# Designing a minibinder against RsbW

The target is the serine/threonine-protein kinase RsbW from Hoyosella.

Target sequence: MTDGVGFDHNAEERVELRFPATLTQLSLARLVTVAVMTRADFDGDSVEDLRMAVDEACTQLIATASEDGEVHCVFVSTDEGVTVTAGVTPSGNSDLQRSGLGWHIIEALTDSAVVRSLPAGAISGGDSAGTSVIELQKRKCGVKG

Starting binder sequence: PAEKIKRAKKEFIRDFTQLRKRVRDRLLERGDEEKWKEIDKELDKYYEEMTDLFDELIKEAEQ

The predicted pose of the binder on its target:
């Protein structure tokens, strides 16, 4: 066994969150977003940007969710930034509007925002993730010396 | 009654103002002035709809 040697240099942290697709549970996603971003040492403006983007993304996912649906959020933090992948299971039937006000807000407050159609289980951290996911990225401004 | 709705309206205005500012700042930083103009129109419409709703609720609560 070579455990310990090369001690994981990718500096990747992963947090998974699952909650019922209801607006009353959305506060959990907000709290986790702030915690992840704060631990990654983002400035307050970037923390607020991603929190607002995640809030809007989850609101849209909840609006598409089936009864008894769950929202899955996976937060991956690296030295380059934070990526949030969010979806509902089972898959919603409504198309996500990539031209509506909510989507424009998400795009404005993130460095990248895409909608992907993925097969069941394609999100390694979200075993029961649905087939449509929203992927958001917020990059760090870089290290200043 | 009406005081709770007035407080909620103030909170909405505060939150919306911050949201609008952040969206504007980010789009202009990227040079997306045309996109900002389009989104600003939608934000203005949303703001008017929400403030009109709050004003109707306040009026009804004071009746």
């Amino acid at each position: 066994m070579t455990d310990g040697v090369g001690f994981d240099h990718n500096a990747e942290e992963r947090v998974e969150l699952r909650f019922p697709a209801t607006l009353t549970q959305l506060s959990l996603a907000r709290l986790v977003t702030v915690a992840v971003m704060t631990r990654a040492d983002f400035d307050g403006d970037s923390v607020e940007d991603l929190r607002m983007a995640v809030d809007e993304a989850c609101t849209q996912l909840i609006a598409t969710a089936s009864e008894d649906g769950e929202v899955h959020c996976v937060f991956v933090s690296t030295d380059e930034g934070v990526t949030v992948t969010a979806g509902v299971t089972p898959s919603g039937n409504s198309d996500l509007q990539r031209s509506g006000l909510g989507w424009h807000i998400i795009e404005a407050l993130t460095d990248s925002a895409v909608v992907r159609s993925l097969p069941a289980g394609a999100i390694s951290g979200g075993d029961s993730a649905g087939t449509s996911v929203i992927e958001l990225q917020k990059r760090k401004c870089g290290v200043k010396g | 009654p009406a005081e709770k709705i007035k407080r909620a309206k103030k909170e909405f205005i505060r939150d919306f103002t911050q949201l609008r500012k952040r969206v504007r700042d980010r789009l202009l930083e990227r040079g997306d002035e045309e996109k900002w103009k389009e989104i600003d129109k939608e934000l203005d419409k949303y703001y008017e709809e929400m403030t009109d709703l709050f004003d109707e609720l306040i009026k009804e609560a004071e009746q």

Every structure and effect on binding here is a model's prediction, presumably a reasonable guess, and none has been measured.

## Arg22 to Val, Arg30 to Lys, Ile39 to Met

Say we engineer Val22, Lys30 and Met39 into the binder: is the prediction a gain, a loss or no real change in binding? A loss, so the starting design remains the template, the best so far, on which we build.

Binder Arg22 forms salt bridges with target Asp45 and Asp49, whereas valine touches only target Met52. Lys30 keeps two of arginine's backbone hydrogen bonds but drops the one to target Thr110. These losses probably outweigh Met39's added contact with target Ile105.

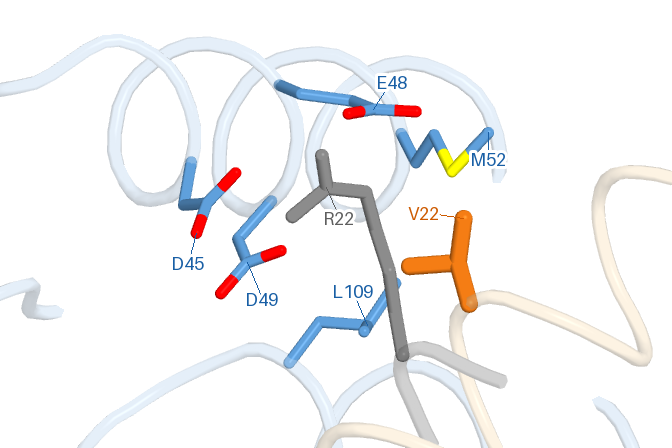
Arg22 to Val beside target Asp45, Asp49 and Met52, with the old side chain gray, the new one orange and target residues blue. Throughout, dashed lines are the polar contacts of just the one model drawn; the discussion ignores those that don't recur across predictions.

## Leu19 to Phe, Leu27 to Val, Arg30 to Gln

How does the design with Phe19, Val27 and Gln30 stack up against the template on predicted binding? Far behind it.

The model cannot place this binder reliably. In the template, Leu19 rests on target Ile105, while Leu27 and Arg30 meet target Ala108. Reshaping all three may spoil that fit.

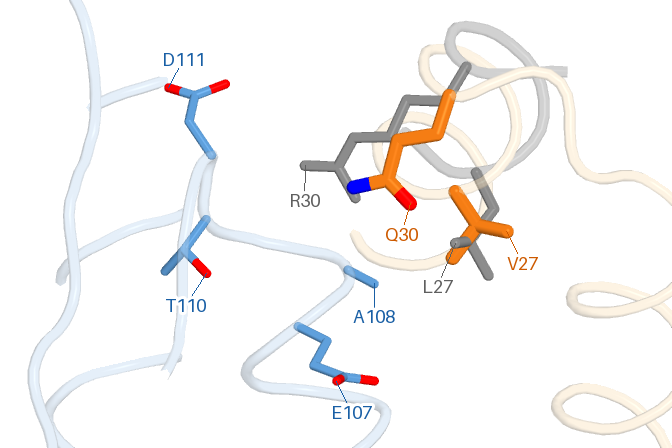
Arg30 to Gln and Leu27 to Val, laid onto the template's pose, near target Glu107, Ala108 and Thr110.

## Leu27 to Val, Ile39 to Glu, Leu43 to Val

Are Val27, Glu39 and Val43 expected to make the binder less effective? Yes, much less.

No trustworthy pose emerges. The original side chains cover target Ala108, His104 and Leu101, respectively, so shortening two and charging the third plausibly erodes the nonpolar packing.

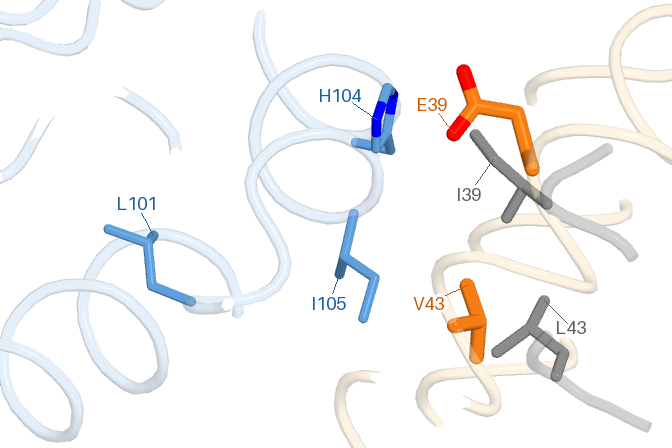
Ile39 to Glu and Leu43 to Val, with target Leu101, His104 and Ile105.

## Leu19 to Met, Ile39 to Met, Leu43 to Phe

Do Met19, Met39 and Phe43 help or hurt predicted binding? They help, and this design becomes the template.

Each position keeps its target partner and gains another. Met19 adds Met52 to Ile105, Met39 adds Ile105 to His104, and Phe43 adds Ile105 to Leu101. Longer or larger nonpolar side chains seem to bury this patch more fully, though no single replacement can take the credit.

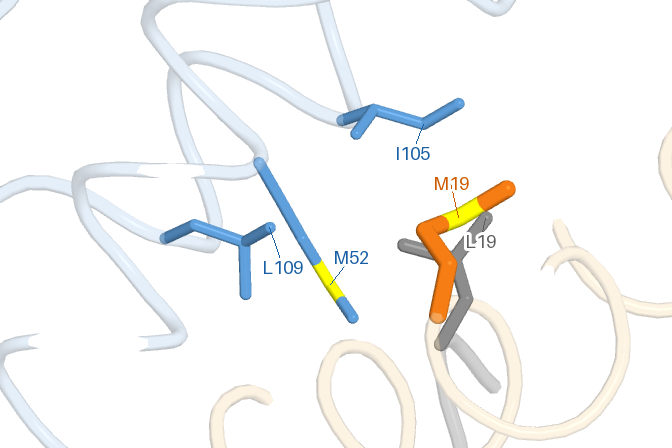
Leu19 to Met, with target Met52, Ile105 and Leu109.

## Met19 to Phe, Lys35 to Leu, Phe43 to Asp

How do Phe19, Leu35 and Asp43 alter the way the binder recognises the target? Predicted recognition worsens sharply.

The binder's placement becomes uncertain. Leucine cannot reproduce Lys35's hydrogen bond to target His104, and aspartate would bring a charge against target Leu101 and Ile105, where shedding its water is probably costly.

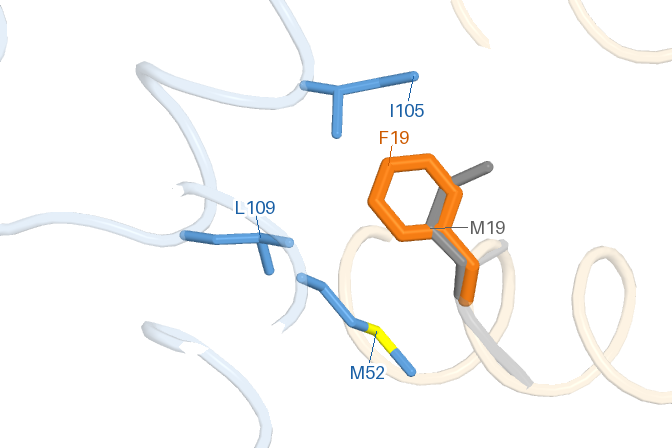
Met19 to Phe, laid onto the template's pose, near target Met52, Ile105 and Leu109.

## Arg22 to Gln, Leu27 to Tyr, Lys35 to Arg

Are Gln22, Tyr27 and Arg35 predicted to strengthen or weaken binding? To weaken it.

Gln22 hydrogen-bonds to target Asp49 but, being neutral, gives up both salt bridges. Arg35 lets go of target His104, while Tyr27 still meets target Ala108. Binder Met39 and Glu42 also lose packing, and a new hydrogen bond from binder Gln18 to target Glu48 apparently cannot compensate.

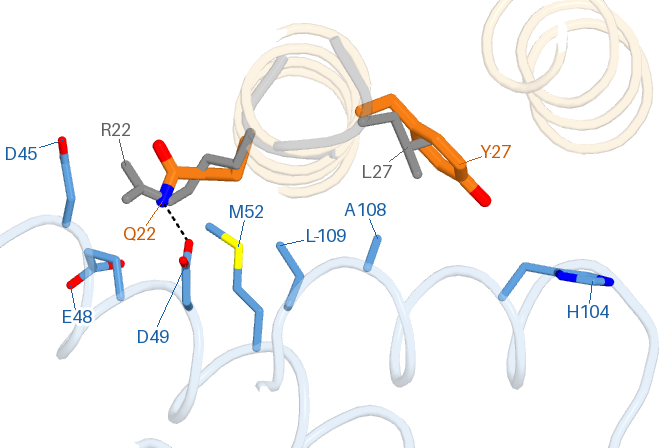
Arg22 to Gln and Leu27 to Tyr, with target Asp45, Asp49, Met52 and Ala108.

## Arg26 to Glu, Arg30 to Ala, Glu56 to Ala

Suppose we build in Glu26, Ala30 and Ala56: does computed binding gain, lose or hold steady? It loses heavily.

The model finds no convincing complex. Glu26 would probably repel target Asp49, Arg26's salt-bridge partner, and Ala30 has no side-chain donors for the target backbone. Binder Glu56 has no stable contact to lose.

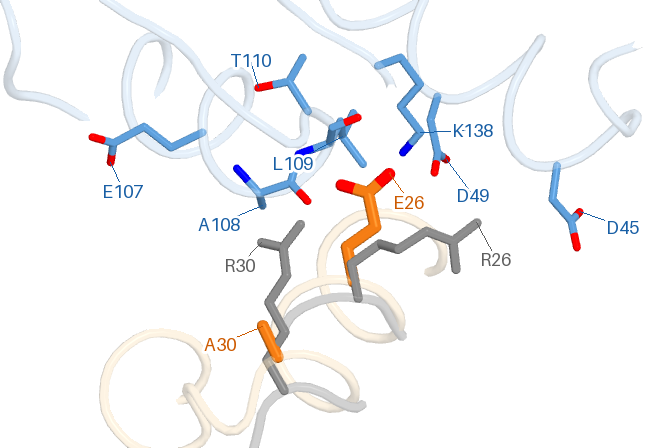
Arg26 to Glu and Arg30 to Ala, laid onto the template's pose, near target Asp49, Ala108 and Lys138.

## Arg30 to Tyr, Met39 to Phe, Glu42 to Gln

Where does the design with Tyr30, Phe39 and Gln42 stand against the template on modelled binding? Behind it.

Tyr30 loses arginine's hold on the target backbone. Phe39 trades target Ile105 for Leu101, which Gln42 continues to touch. The binder shifts, and its Glu11 and Asp15 form salt bridges with the target's own Arg30, but binder Arg22 and Leu27 shed contacts. New salt bridges alone do not guarantee a better design.

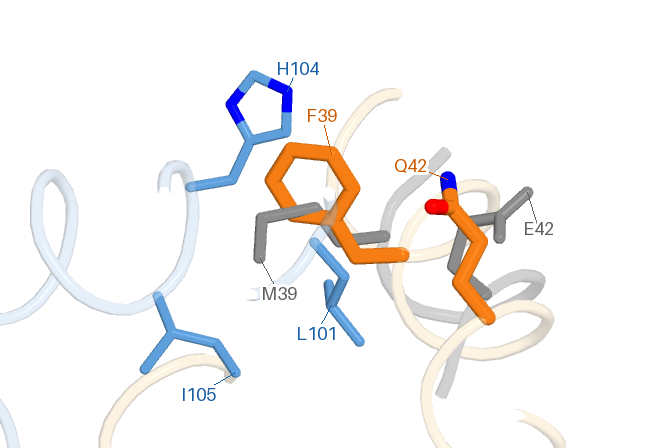
Met39 to Phe and Glu42 to Gln, with target Leu101, His104 and Ile105.

## Met19 to Ser, Arg22 to Asn, Arg26 to His

Do Ser19, Asn22 and His26 render the binder less effective in the model? Yes, by a wide margin.

There is no dependable pose to inspect. Both arginines that pair with target Asp49 are gone, and serine is probably too small and polar to cover target Met52 and Ile105.

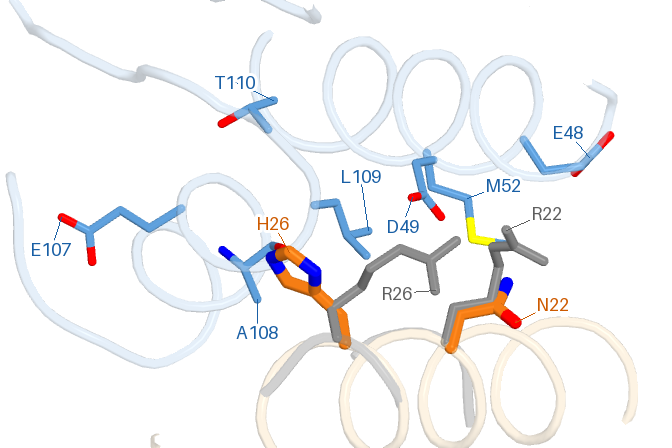
Arg22 to Asn and Arg26 to His, laid onto the template's pose, near target Glu48, Asp49 and Met52.

## Arg30 to Ala, Glu42 to Arg, Phe43 to Gln

Should we expect Ala30, Arg42 and Gln43 to help or hurt? They hurt predicted binding badly.

The model cannot settle on an arrangement. Alanine removes Arg30's hydrogen-bonding group, while the other replacements reverse a charge and remove a ring beside target Leu101. Two parts of the interface probably suffer at once.

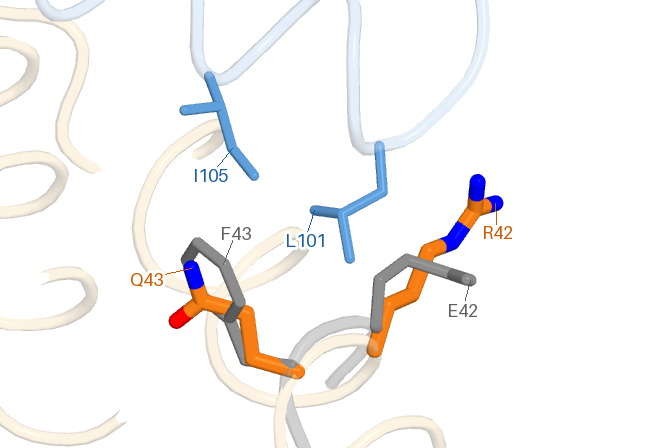
Phe43 to Gln and Glu42 to Arg, laid onto the template's pose, near target Leu101 and Ile105.

## Lys4 to Glu, Asp15 to Glu, Met19 to Leu

What do Glu4, Glu15 and Leu19 do to predicted recognition of the target? It improves, and this design becomes the template.

The contacts do not explain why. Binder positions 4 and 15 have no lasting target contact before or after. Leu19 meets target Met52 and Ile105 as methionine does, and binder Arg22 actually loses its contact with Met52.

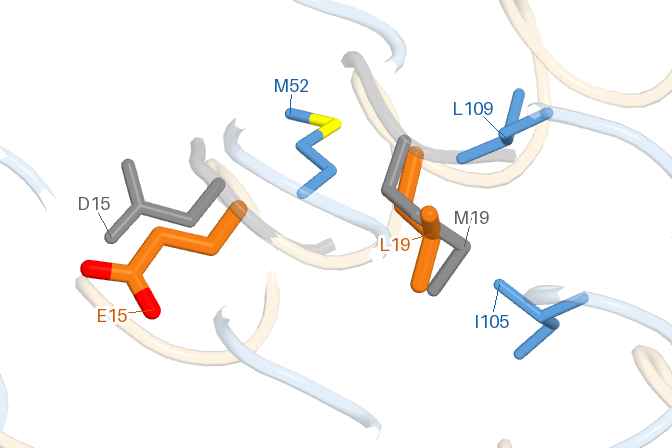
Met19 to Leu and Asp15 to Glu, with target Met52, Ile105 and Leu109.

## Lys35 to Thr, Met39 to Leu, Phe43 to Trp

Is binding predicted to be stronger or weaker with Thr35, Leu39 and Trp43? Weaker.

Thr35 only grazes target His104, losing the hydrogen bond, and Leu39 exchanges target Ile105 for Leu101. Trp43 retains both of phenylalanine's partners. The losses seem to outweigh gains elsewhere, including a hydrogen bond from binder Tyr46 to target Glu56.

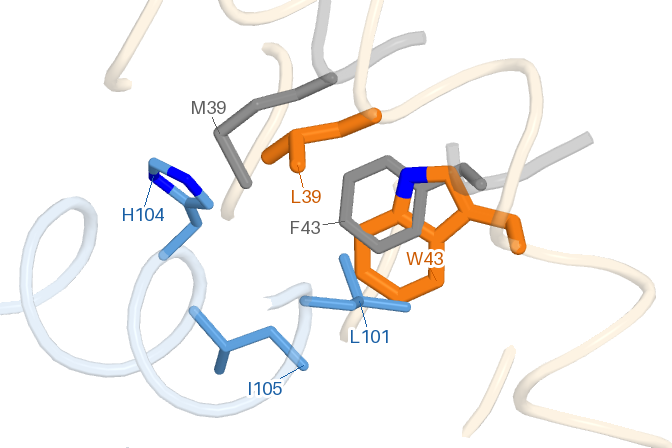
Met39 to Leu and Phe43 to Trp, with target Leu101, His104 and Ile105.

## Arg22 to Tyr, Arg26 to Val, Met39 to Thr

Say we introduce Tyr22, Val26 and Thr39: gain, loss or no real change in predicted binding? A large loss.

Tyr22 hydrogen-bonds to target Asp49 and Val26 leans on target Leu109, but the salt bridges at both positions vanish. Thr39 no longer reaches target Ile105, and binder Val23 loses target Ala108 and Leu109. Neutral contacts look like poor substitutes for charge pairing here.

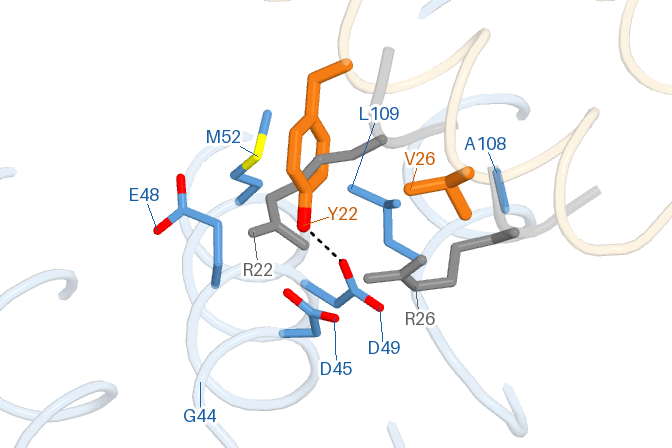
Arg22 to Tyr and Arg26 to Val, with target Asp45, Asp49, Met52 and Leu109.

## Arg26 to Ala, Arg30 to Gln, Phe43 to Gln

How does the design with Ala26, Gln30 and Gln43 compare with the template on computed binding? It falls far behind.

Ala26 forfeits the salt bridge to target Asp49. Gln30 bonds to the target backbone at Ala108 but misses Thr110, and Gln43 keeps target Leu101 but loses Ile105. These losses probably add up.

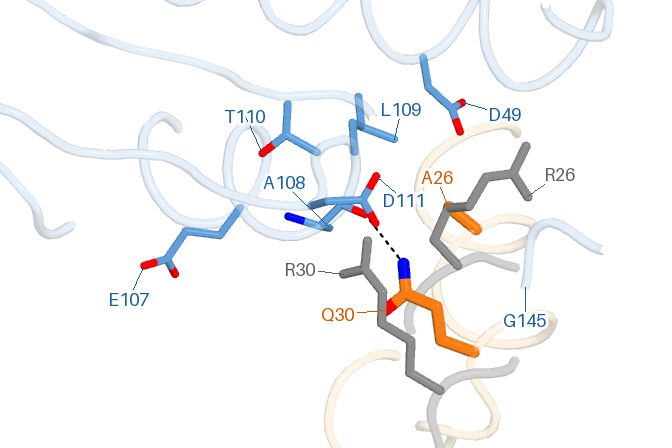
Arg26 to Ala and Arg30 to Gln, with target Asp49, Ala108 and Thr110.

## Leu19 to Phe, Arg22 to Gln, Phe43 to Ala

Is the binder predicted to be less effective with Phe19, Gln22 and Ala43? Yes, far less.

The pose is too uncertain to read. Gln22 lacks the charge that suits target Asp45 and Asp49, Ala43 would leave target Leu101 and Ile105 less covered, and Phe19 may crowd target Met52.

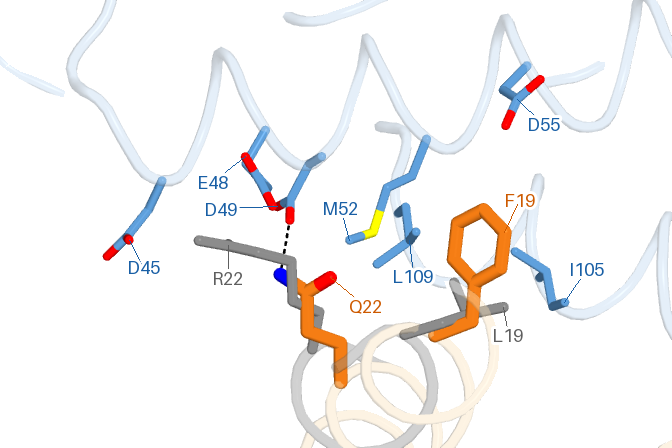
Arg22 to Gln and Leu19 to Phe, with target Asp45, Asp49, Met52 and Ile105.

## Leu19 to Met, Leu27 to Phe, Phe43 to Asp

Do Met19, Phe27 and Asp43 help or hurt modelled binding? They hurt it greatly.

No reliable complex appears. Since Met19 fits in an earlier template, suspicion falls on Asp43's charge beside target Leu101 and Ile105, and perhaps on Phe27's bulk against target Ala108.

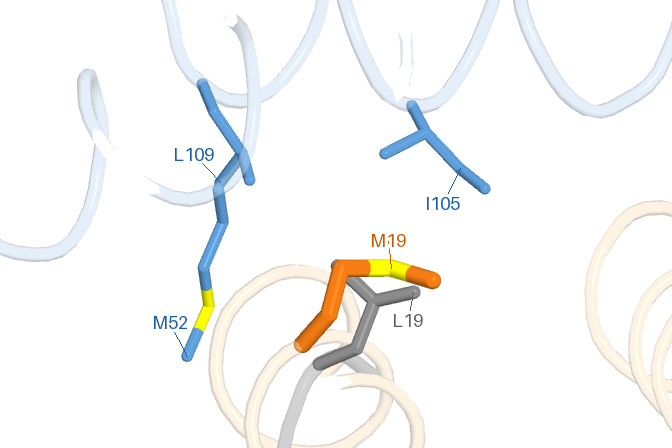
Leu19 to Met, with target Met52, Ile105 and Leu109.

## Leu19 to Phe, Val23 to Ala, Lys35 to Tyr

How does predicted recognition change with Phe19, Ala23 and Tyr35? It becomes much worse.

The model is unsure where the binder sits. Val23 normally nestles among target Ile105, Ala108 and Leu109, so alanine may leave a hollow. The two new rings may also fit poorly beside target Met52 and His104.

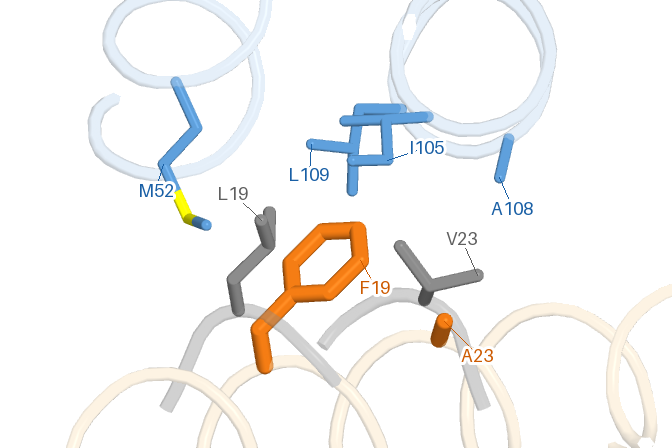
Leu19 to Phe and Val23 to Ala, with target Met52, Ile105, Ala108 and Leu109.

## Val23 to Ala, Lys35 to Ile, Phe43 to Leu

Are Ala23, Ile35 and Leu43 expected to strengthen or weaken binding? To weaken it severely.

Again there is no credible placement. The starting design accommodates Leu43, so the likelier causes are reduced packing at binder position 23 and removal of the hydrogen bond to target His104, though the smaller leucine may contribute.

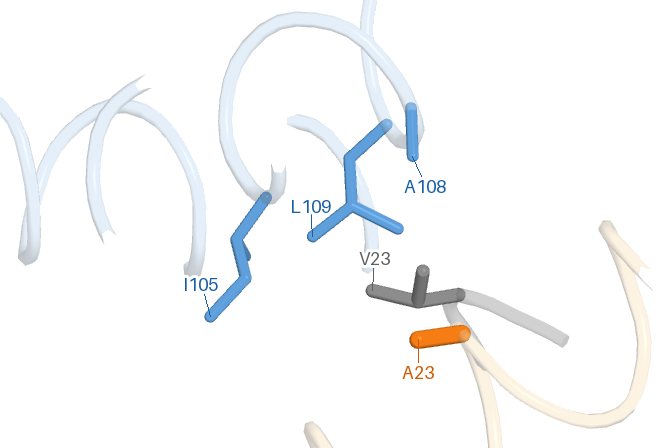
Val23 to Ala, with target Ile105, Ala108 and Leu109.

## Leu19 to Val, Arg30 to Gln, Phe43 to Arg

Suppose we give the binder Val19, Gln30 and Arg43: is the predicted result a gain, a loss or neither? A steep loss.

Val19 keeps target Met52 and Ile105, but Gln30 merely brushes target Ala108 and Arg43 scarcely reaches target Leu101. Binder Lys35 also loses its hydrogen bond. New contacts from binder Glu4, Ile5 and Glu11 apparently cannot make up the difference.

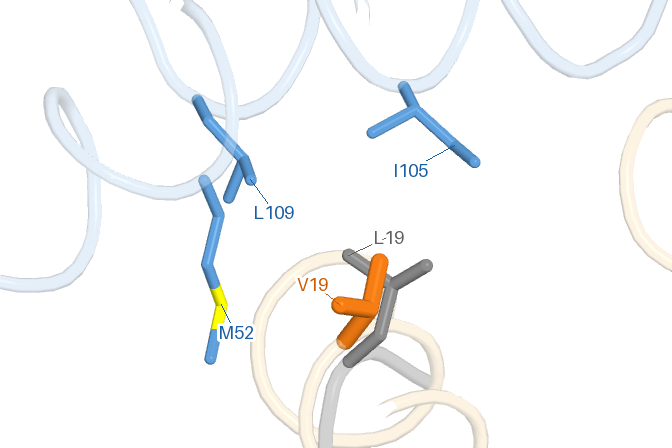
Leu19 to Val, with target Met52, Ile105 and Leu109.

## What the target wants from a binder

The best design carries Lys4 to Glu, Asp15 to Glu, Ile39 to Met and Leu43 to Phe, with position 19 back at leucine. It is predicted to bind far better than the start, and its interface is modelled with confidence.

Final binder sequence: PAEEIKRAKKEFIREFTQLRKRVRDRLLERGDEEKWKEMDKEFDKYYEEMTDLFDELIKEAEQ

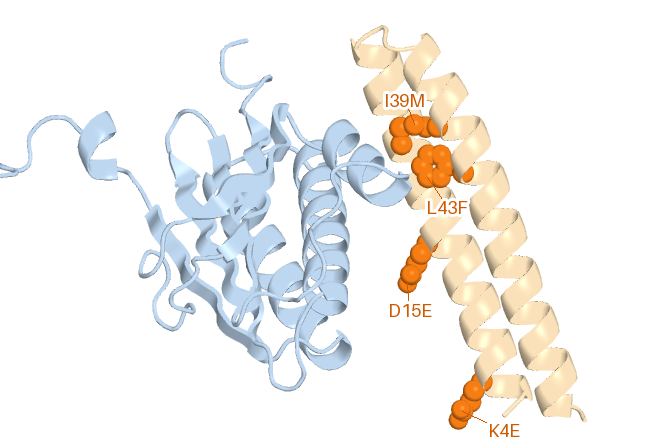
The whole final complex, with the target pale blue, the binder pale orange and side chains that differ from the start as orange spheres.

Because the replacements come in threes, preferences at single positions are inferences. On the binder's first helix, the predictions favor three arginines: Arg22 pairing with target Asp45 and Asp49, Arg26 pairing with Asp49, and Arg30 hydrogen-bonding to the target backbone at Ala108 and Thr110. Alongside them, they favor aliphatic Leu19, Val23 and Leu27 over target Met52, Ile105, Ala108 and Leu109.

On the second helix, they favor flexible Met39 spanning target His104 and Ile105, aromatic Phe43 spanning target Leu101 and Ile105, and Lys35 hydrogen-bonding to His104. Binder Glu42 and Tyr46 complete the cover over Leu101. Binder Glu4 and Glu15 belong to the best design but have no evident role at the interface.

The predictions disfavor designs that give up any of the three arginines or Lys35, shrink Val23, put phenylalanine at binder position 19, or make binder position 43 small, polar or charged.